The site addressed here, on a cation-binding protein from a Candidatus Bathyarchaeota archaeon, poses a problem of mixed chemistry. Its helices display nonpolar side chains among acidic, basic and small polar ones, so a binder must cover an oily surface without stranding charges away from water. The candidate is a 63-residue minibinder. All structures and binding outcomes described here are computed predictions, and none has been measured.

Target sequence: MLPVDILISEHRLIEKMVGILEREINKTVATRSFDLNFIAAVVDFFRTYVDRYHHGKEEGGLFKALSNKRLSDADHKMMLELEEEHAFARKTVKSLESAREEYAAGKEEELNMISDLLKMLAALYPSHICKEDEQFFIPCMNYFTQDEQKTMLDDFMEFDRNFTINSYKRIVEELGS

Starting binder sequence: DDEKLFEKAKEMYEEFPGEENGMEIALRMYVAIFKDGDDDDDEFREFIKAFLELLEEVKKEEQ

This is the structural model for those sequences.
Amino acid sequence: MLPVDILISEHRLIEKMVGILEREINKTVATRSFDLNFIAAVVDFFRTYVDRYHHGKEEGGLFKALSNKRLSDADHKMMLELEEEHAFARKTVKSLESAREEYAAGKEEELNMISDLLKMLAALYPSHICKEDEQFFIPCMNYFTQDEQKTMLDDFMEFDRNFTINSYKRIVEELGS
Amino acid sequence: DDEKLFEKAKEMYEEFPGEENGMEIALRMYVAIFKDGDDDDDEFREFIKAFLELLEEVKKEEQ
């Protein structure tokens, strides 16, 4: 098992949430409202499961280790692009939290901003995940010896033991039903 | 500002037809405009709104 197989497996839950976002955005065309608890759950999912947990391993583990290698120009450019996408998503989630607070306080115009921010998240992740799954993660293992890969895998498994993720799987299942 | 964004989006869309999607164009423009995420939340929100509107306008002109 490669260390990146863990990261790739985690993308499946993110993809399920993207499908839920698309469904809920489409429903707001008719309902003209968002459930505040739904938006809070989305903010928590993207901030905690996606950013702190999943991107934490990508940036703090894989990308950090790659920065110590002599990357090809193409791989270096791809890594920078993926990091920029992480930062853009992070900022989008921060704006979504603020927009939710204003909407809850009665600023009904924030409905459109919430919708736009969800659209950006839903558009970003399929392309982002495809680049990681199909173009970047597996080939980048060739920059590492088998011992370095084993160490990275052990570090990811230790990271996972210190993080409680089962509630996010259940939350996505419940939102998807 | 908005006029510059529209012209930039149109140029990028025409230069990268086919498999390029609007999200990749948005990210390239965002990075070019706001270095290291130095925008505040109001600027970010204005970018999001303006970009989504401009992309829809560019797609309509292509038809």

At the start, binder helix 2 lies against target residues including Glu85, Phe88 and Leu124. The following loop meets target Lys91, and helix 3 covers a surface that includes Ser95, Met113 and Met120. Each trial makes one mutation in the working design, meaning the best binder so far. Residues numbered above 63 always belong to the target, and all others named belong to the binder.

## Trial 1: D41V

D41V is predicted to leave the binder holding the target less tightly. Asp41, in helix 3, hydrogen bonds to target Ser95, whereas valine only rests against Lys94 and Ser95. The neighbouring loop also loses Gly37's backbone hydrogen bond to Lys91 and Asp39's packing there. These losses may outweigh the new contact, and Asp41 stays.

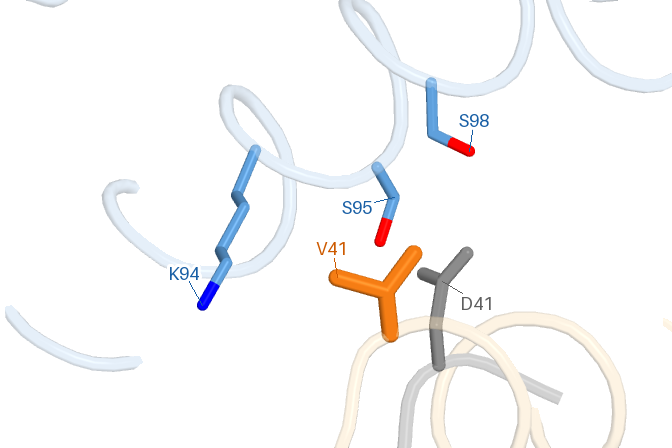
D41V beside target Lys94, Ser95 and Ser98, with the old side chain gray, the new one orange and target residues blue. These views use one predicted model apiece and draw its polar contacts as dashes; some don't hold up in repeat predictions, and the text doesn't count them.

## Trial 2: A26V

With A26V, predicted affinity holds about steady. Ala26, in helix 2, grazes target Met120, and valine makes only glancing contact with Met120 and Phe88, while Asp41 stops packing against Ser95. The added bulk appears to bury little, and it is not adopted.

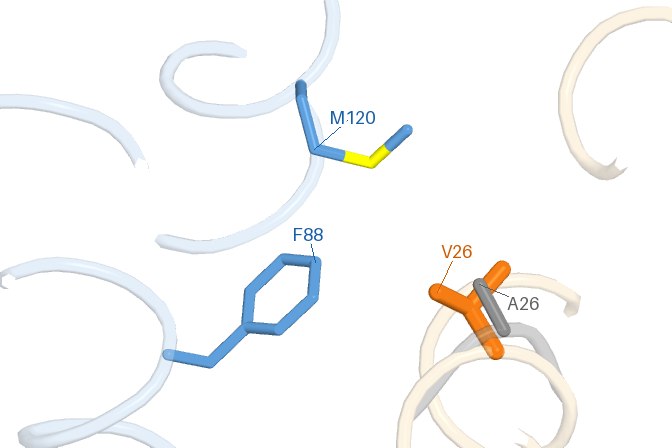
A26V near target Phe88 and Met120.

## Trial 3: R45V

Due to R45V, the modelled interaction is severely undermined. Arg45, in helix 3, forms salt bridges with target Glu102 and Glu110 and lies against Met113. The variant cannot be placed reliably on the target, plausibly because valine has neither the reach nor the charge for those glutamates. Arg45 is retained.

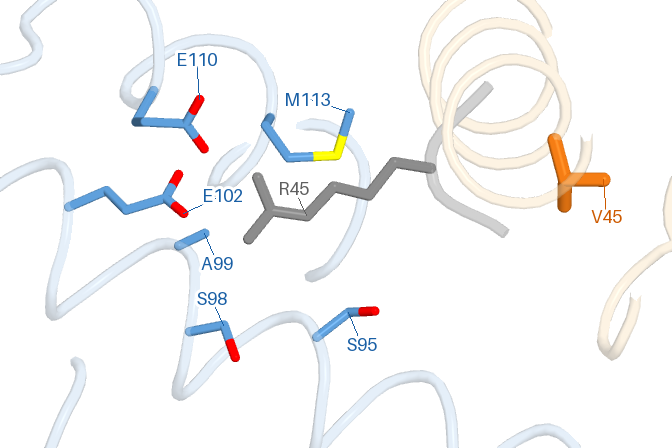
R45V, overlaid on the earlier design's pose, with target Glu102, Glu110 and Met113.

## Trial 4: I48A

Predicted engagement of the target wanes sharply in the I48A variant. Ile48, in helix 3, presses against target Asp116 and Met120, and with alanine no dependable binding arrangement emerges. Shortening this side chain probably leaves a hollow in the nonpolar interface, and the mutation is discarded.

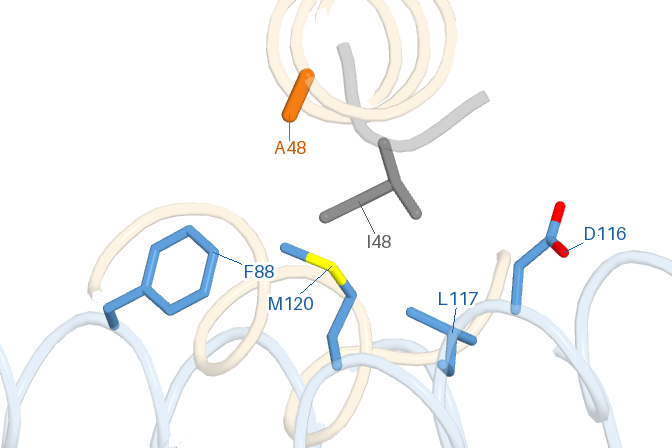
I48A, overlaid on the earlier design's pose, with target Phe88, Asp116, Leu117 and Met120.

## Trial 5: L27K

Mutant L27K shows diminished binding in the prediction. Leu27, in helix 2, sits against target Glu85 and Phe88. Lysine forms salt bridges with Glu81 and Glu85, but leaves Phe88 and approaches the like charge of Lys131. Arg45 gains contact with Ser98, while the loop loses some of its hold on Lys91. The new ion pairs apparently do not repay these costs, so Leu27 stays.

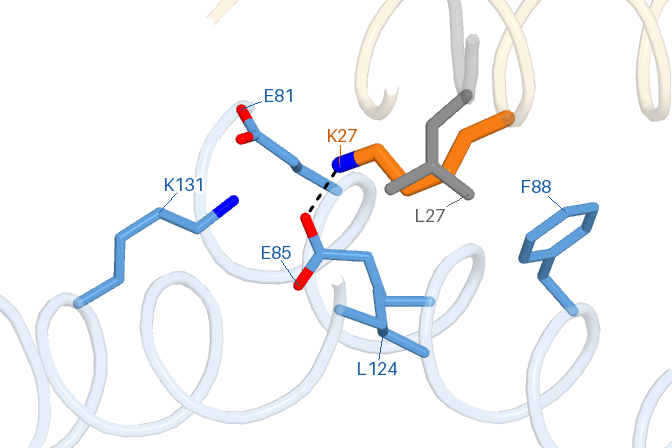
L27K among target Glu81, Glu85, Phe88 and Lys131.

## Trial 6: G22M

G22M is expected to leave the binder gripping the target more tightly. Gly22, in helix 2, has no persistent target contact, while methionine brushes Ala123, and Arg45 gains a hydrogen bond to Ser98. So light a touch hardly explains the gain, but replacing a flexible glycine may also steady the helix. G22M enters the working design.

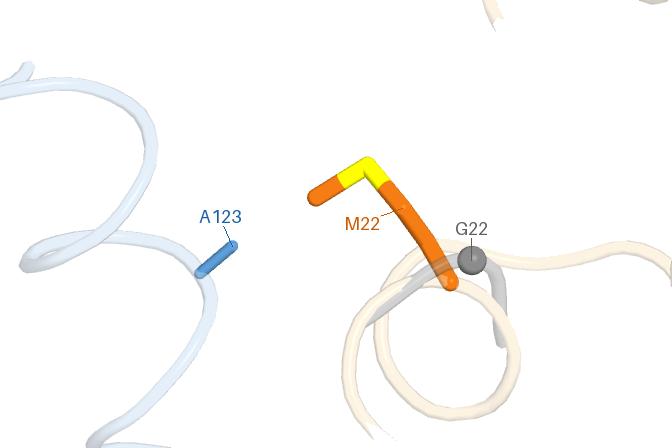
G22M near target Ala123.

## Trial 7: F51L

When the binder is modified by F51L, its computed affinity falls. Phe51, in helix 3, leans on target Met120, which leucine scarcely reaches. Met23 and Phe47 also lose contact with Phe88, and Ile48 with Asp116, suggesting that the ring helps position its neighbours. Phe51 is kept.

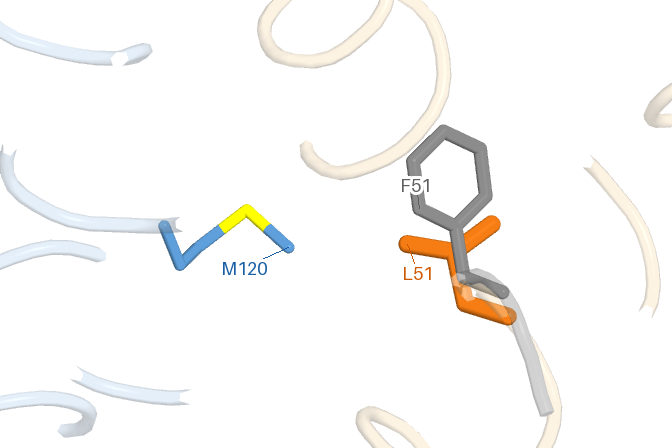
F51L beside target Met120.

## Trial 8: L52H

The modelled interaction is essentially undisturbed by L52H. Leu52, in helix 3, contacts target Asp116 and Met120, and histidine keeps only Asp116. Ile48 picks up Met113, while Arg45 loses its hydrogen bond to Ser98. The changes may roughly cancel, and the working design stands.

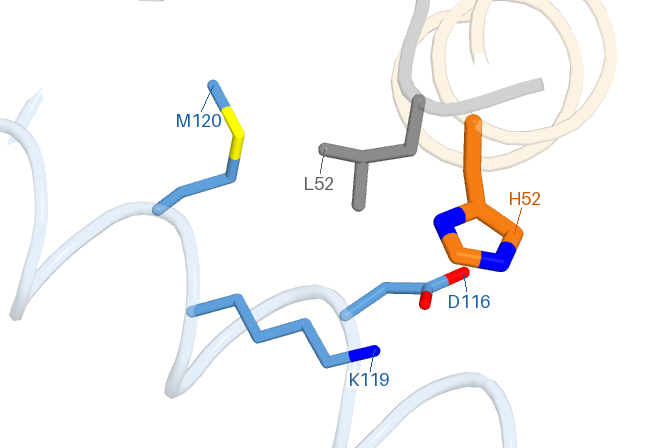
L52H with target Asp116, Lys119 and Met120.

## Trial 9: D39E

Engagement by the D39E variant is predicted to persist almost unchanged. In the loop, glutamate reproduces aspartate's backbone hydrogen bond, packing and salt bridge with target Lys91, so either acid seems to serve. The Leu27 contact with Phe88 and the Arg45 bond to Ser98 lapse without evident cost. Asp39 remains.

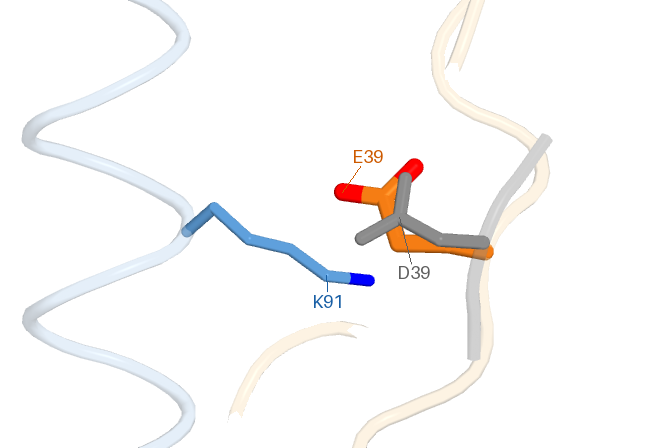
D39E beside target Lys91.

## Trial 10: A26Q

For mutant A26Q, predicted binding is greatly diminished. Glutamine packs against target Met120, which alanine only skims, but Met23 and Phe47 come away from Phe88 and Arg45 loses its Ser98 bond. Since valine is tolerated in trial 2, a longer, polar side chain may be what disrupts this nonpolar region. Ala26 is retained.

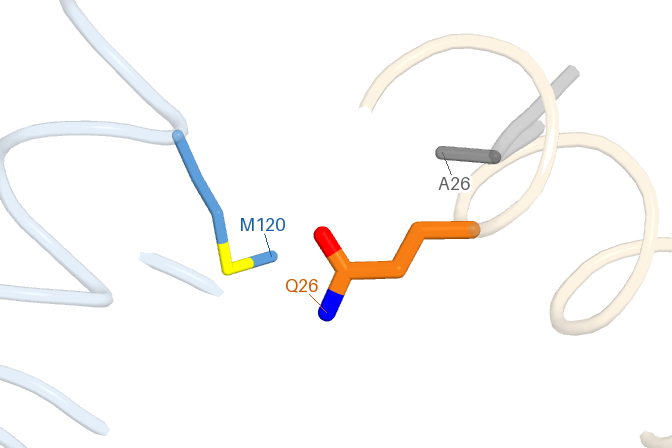
A26Q beside target Met120.

## Trial 11: L27M

In the model, L27M leaves the binder attached about as tightly as before. Methionine contacts target Glu84, Glu85 and Phe88, just as leucine does in the working design, though Arg45 loses its Ser98 bond. Set against L27K, this suggests that nonpolar character matters more here than exact shape. The mutation is not carried forward.

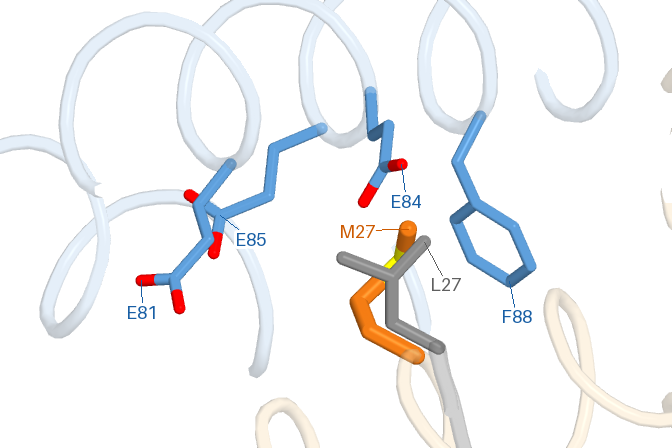
L27M among target Glu81, Glu84, Glu85 and Phe88.

## Trial 12: L52I

With L52I, computed affinity stays roughly level. Isoleucine keeps the contacts with target Asp116 and Met120 and adds Lys119, which also forms a salt bridge with binder Glu56. Possibly offsetting this, Met23 loses contact with Ala123, Asp39 its packing against Lys91, and Arg45 its Ser98 bond. Leu52 stays.

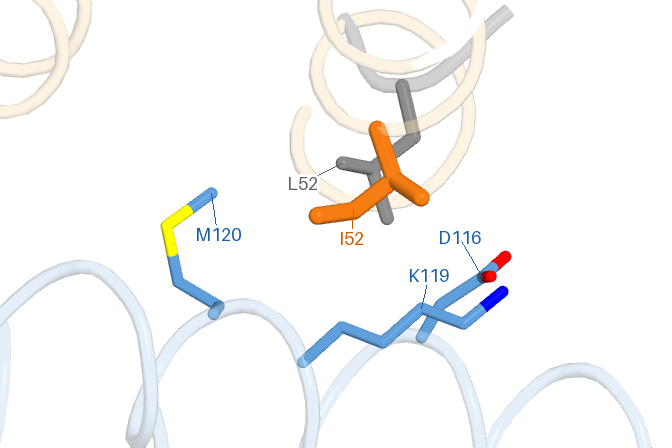
L52I with target Asp116, Lys119 and Met120.

## Trial 13: F44R

Due to F44R, the predicted interaction is weakened. Phe44, in helix 3, nestles among target Phe88, Lys91, Thr92 and Ser95. Arginine touches Lys91 and hydrogen bonds to Ser95 but gives up Phe88 and Thr92, and Asp39 loses its backbone bond and packing with Lys91. A flexible cation seems a poor substitute for the ring and is not adopted.

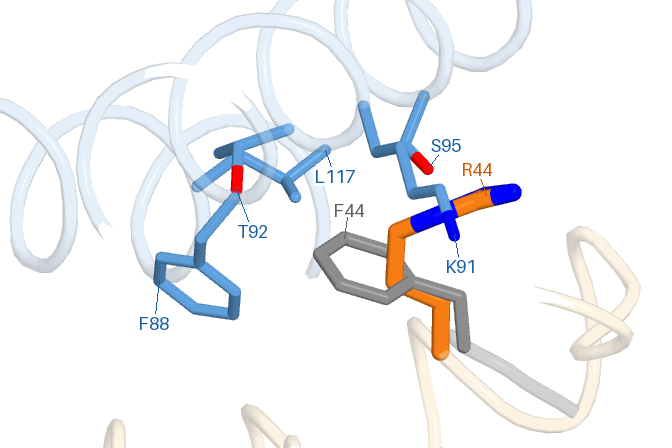
F44R among target Phe88, Lys91, Thr92 and Ser95.

## Trial 14: F44L

Modelled engagement by the F44L variant wanes. Leucine retains target Phe88 and Lys91 but misses Thr92 and Ser95. Leu27 gains Leu124, yet Met23 loses Phe88, and the hydrogen bonds from Asp39 to Lys91 and Arg45 to Ser98 disappear. Being nonpolar is apparently insufficient without the breadth of the ring, so Phe44 remains.

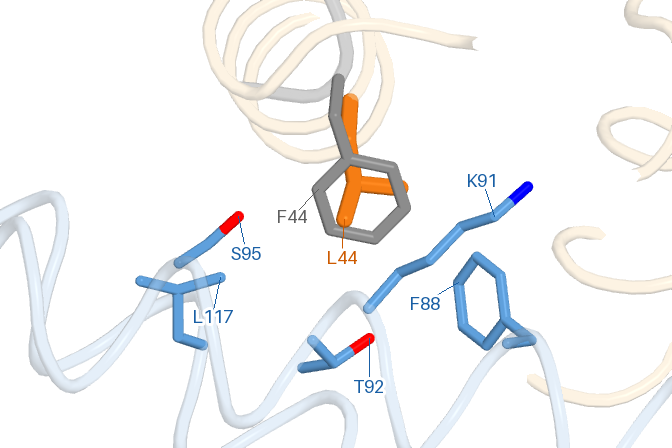
F44L among target Phe88, Lys91, Thr92 and Ser95.

## Trial 15: R45K

Mutant R45K has enhanced predicted binding. Lysine preserves arginine's salt bridge to target Glu110, hydrogen bond to Ser98 and packing against Ala99 and Met113. It gives up the Glu102 bridge but adds contact with Ser95, and Asp41 gains a hydrogen bond to Ser98. Unlike valine, lysine keeps length and charge, and its slimmer tip may fit more easily. R45K joins G22M in the working design.

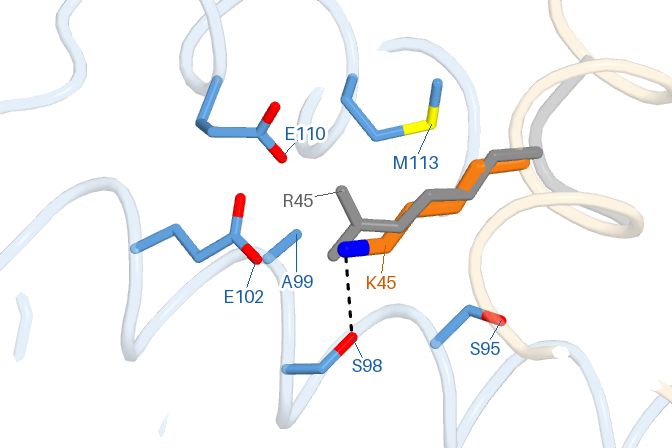
R45K with target Ser95, Ser98, Ala99, Glu102, Glu110 and Met113.

## Trial 16: M23A

M23A is predicted to leave binding about as tight as before. Met23, in helix 2, contacts target Phe88, Met120, Ala123 and Leu124, and alanine keeps Ala123 and Leu124. Binder Ala26 now settles against Met120, which may compensate. The working design keeps Met23.

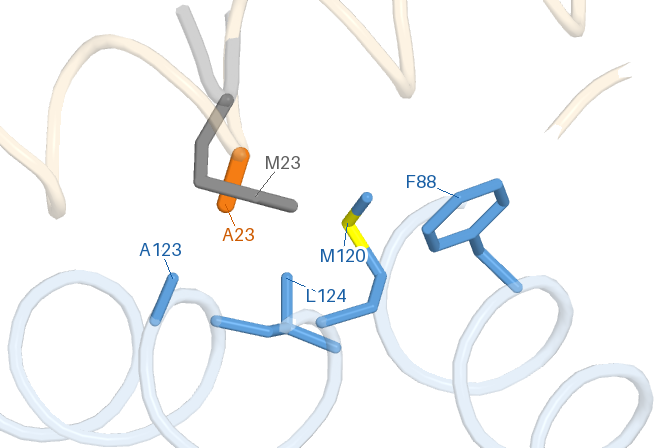
M23A among target Phe88, Met120, Ala123 and Leu124.

## Trial 17: D41V

When D41V is made in the current working design, predicted affinity rises. Valine trades aspartate's hydrogen bonds to target Ser95 and Ser98 for packing against Lys94, and still touches Ser95. Lys45 gains packing against Ser98, while Asp39 loses its backbone bond to Lys91. The same mutation is unfavorable in trial 1, before G22M and R45K. Lys45, one helical turn away, is the likelier cause of the reversal, but no variant separates the two. D41V is kept.

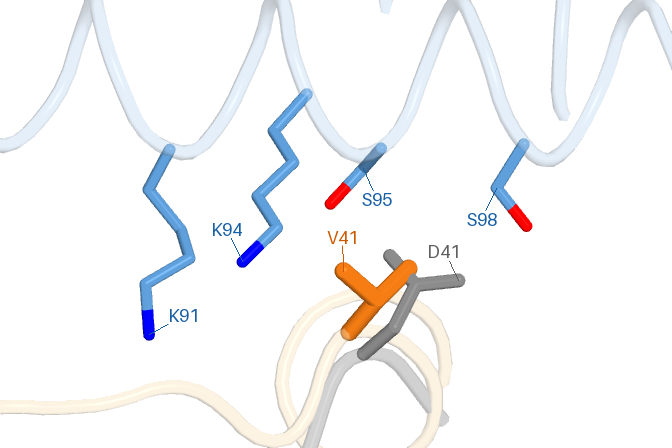
D41V with target Lys91, Lys94, Ser95 and Ser98.

## The resulting design and the target's preferences

The best design carries G22M, D41V and R45K. Its interface is modelled with confidence, and it is predicted to bind far better than the starting design.

Final binder sequence: DDEKLFEKAKEMYEEFPGEENMMEIALRMYVAIFKDGDDDVDEFKEFIKAFLELLEEVKKEEQ

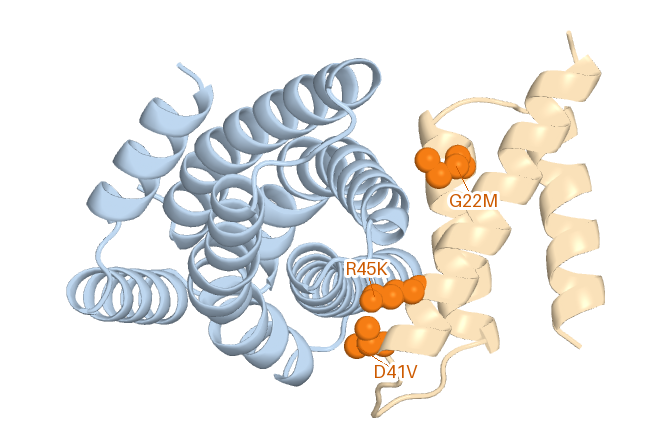
The whole final complex, with the target pale blue, the binder pale orange and the side chains changed by G22M, D41V and R45K as orange spheres.

The predictions favor a nonpolar core over target Phe88 and Met120, built from an aromatic ring at binder position 44, a bulky aliphatic residue at 48, leucine or methionine at 27, and a supporting phenylalanine at 51. Beside that core, they favor a long, positive side chain at 45, with lysine ahead of arginine. In the final model, Lys45 pairs with both target Glu102 and Glu110. Methionine is preferred to glycine at 22, and valine to aspartate at 41, though only in the design already carrying Met22 and Lys45. Positions 23, 39 and 52 tolerate the replacements tried.

The predictions argue against shrinking the side chains at 44, 48 or 51, placing a positive charge at 27 or 44, or putting a short, uncharged residue at 45. At position 26, they favor something small and nonpolar over a long, polar side chain such as glutamine.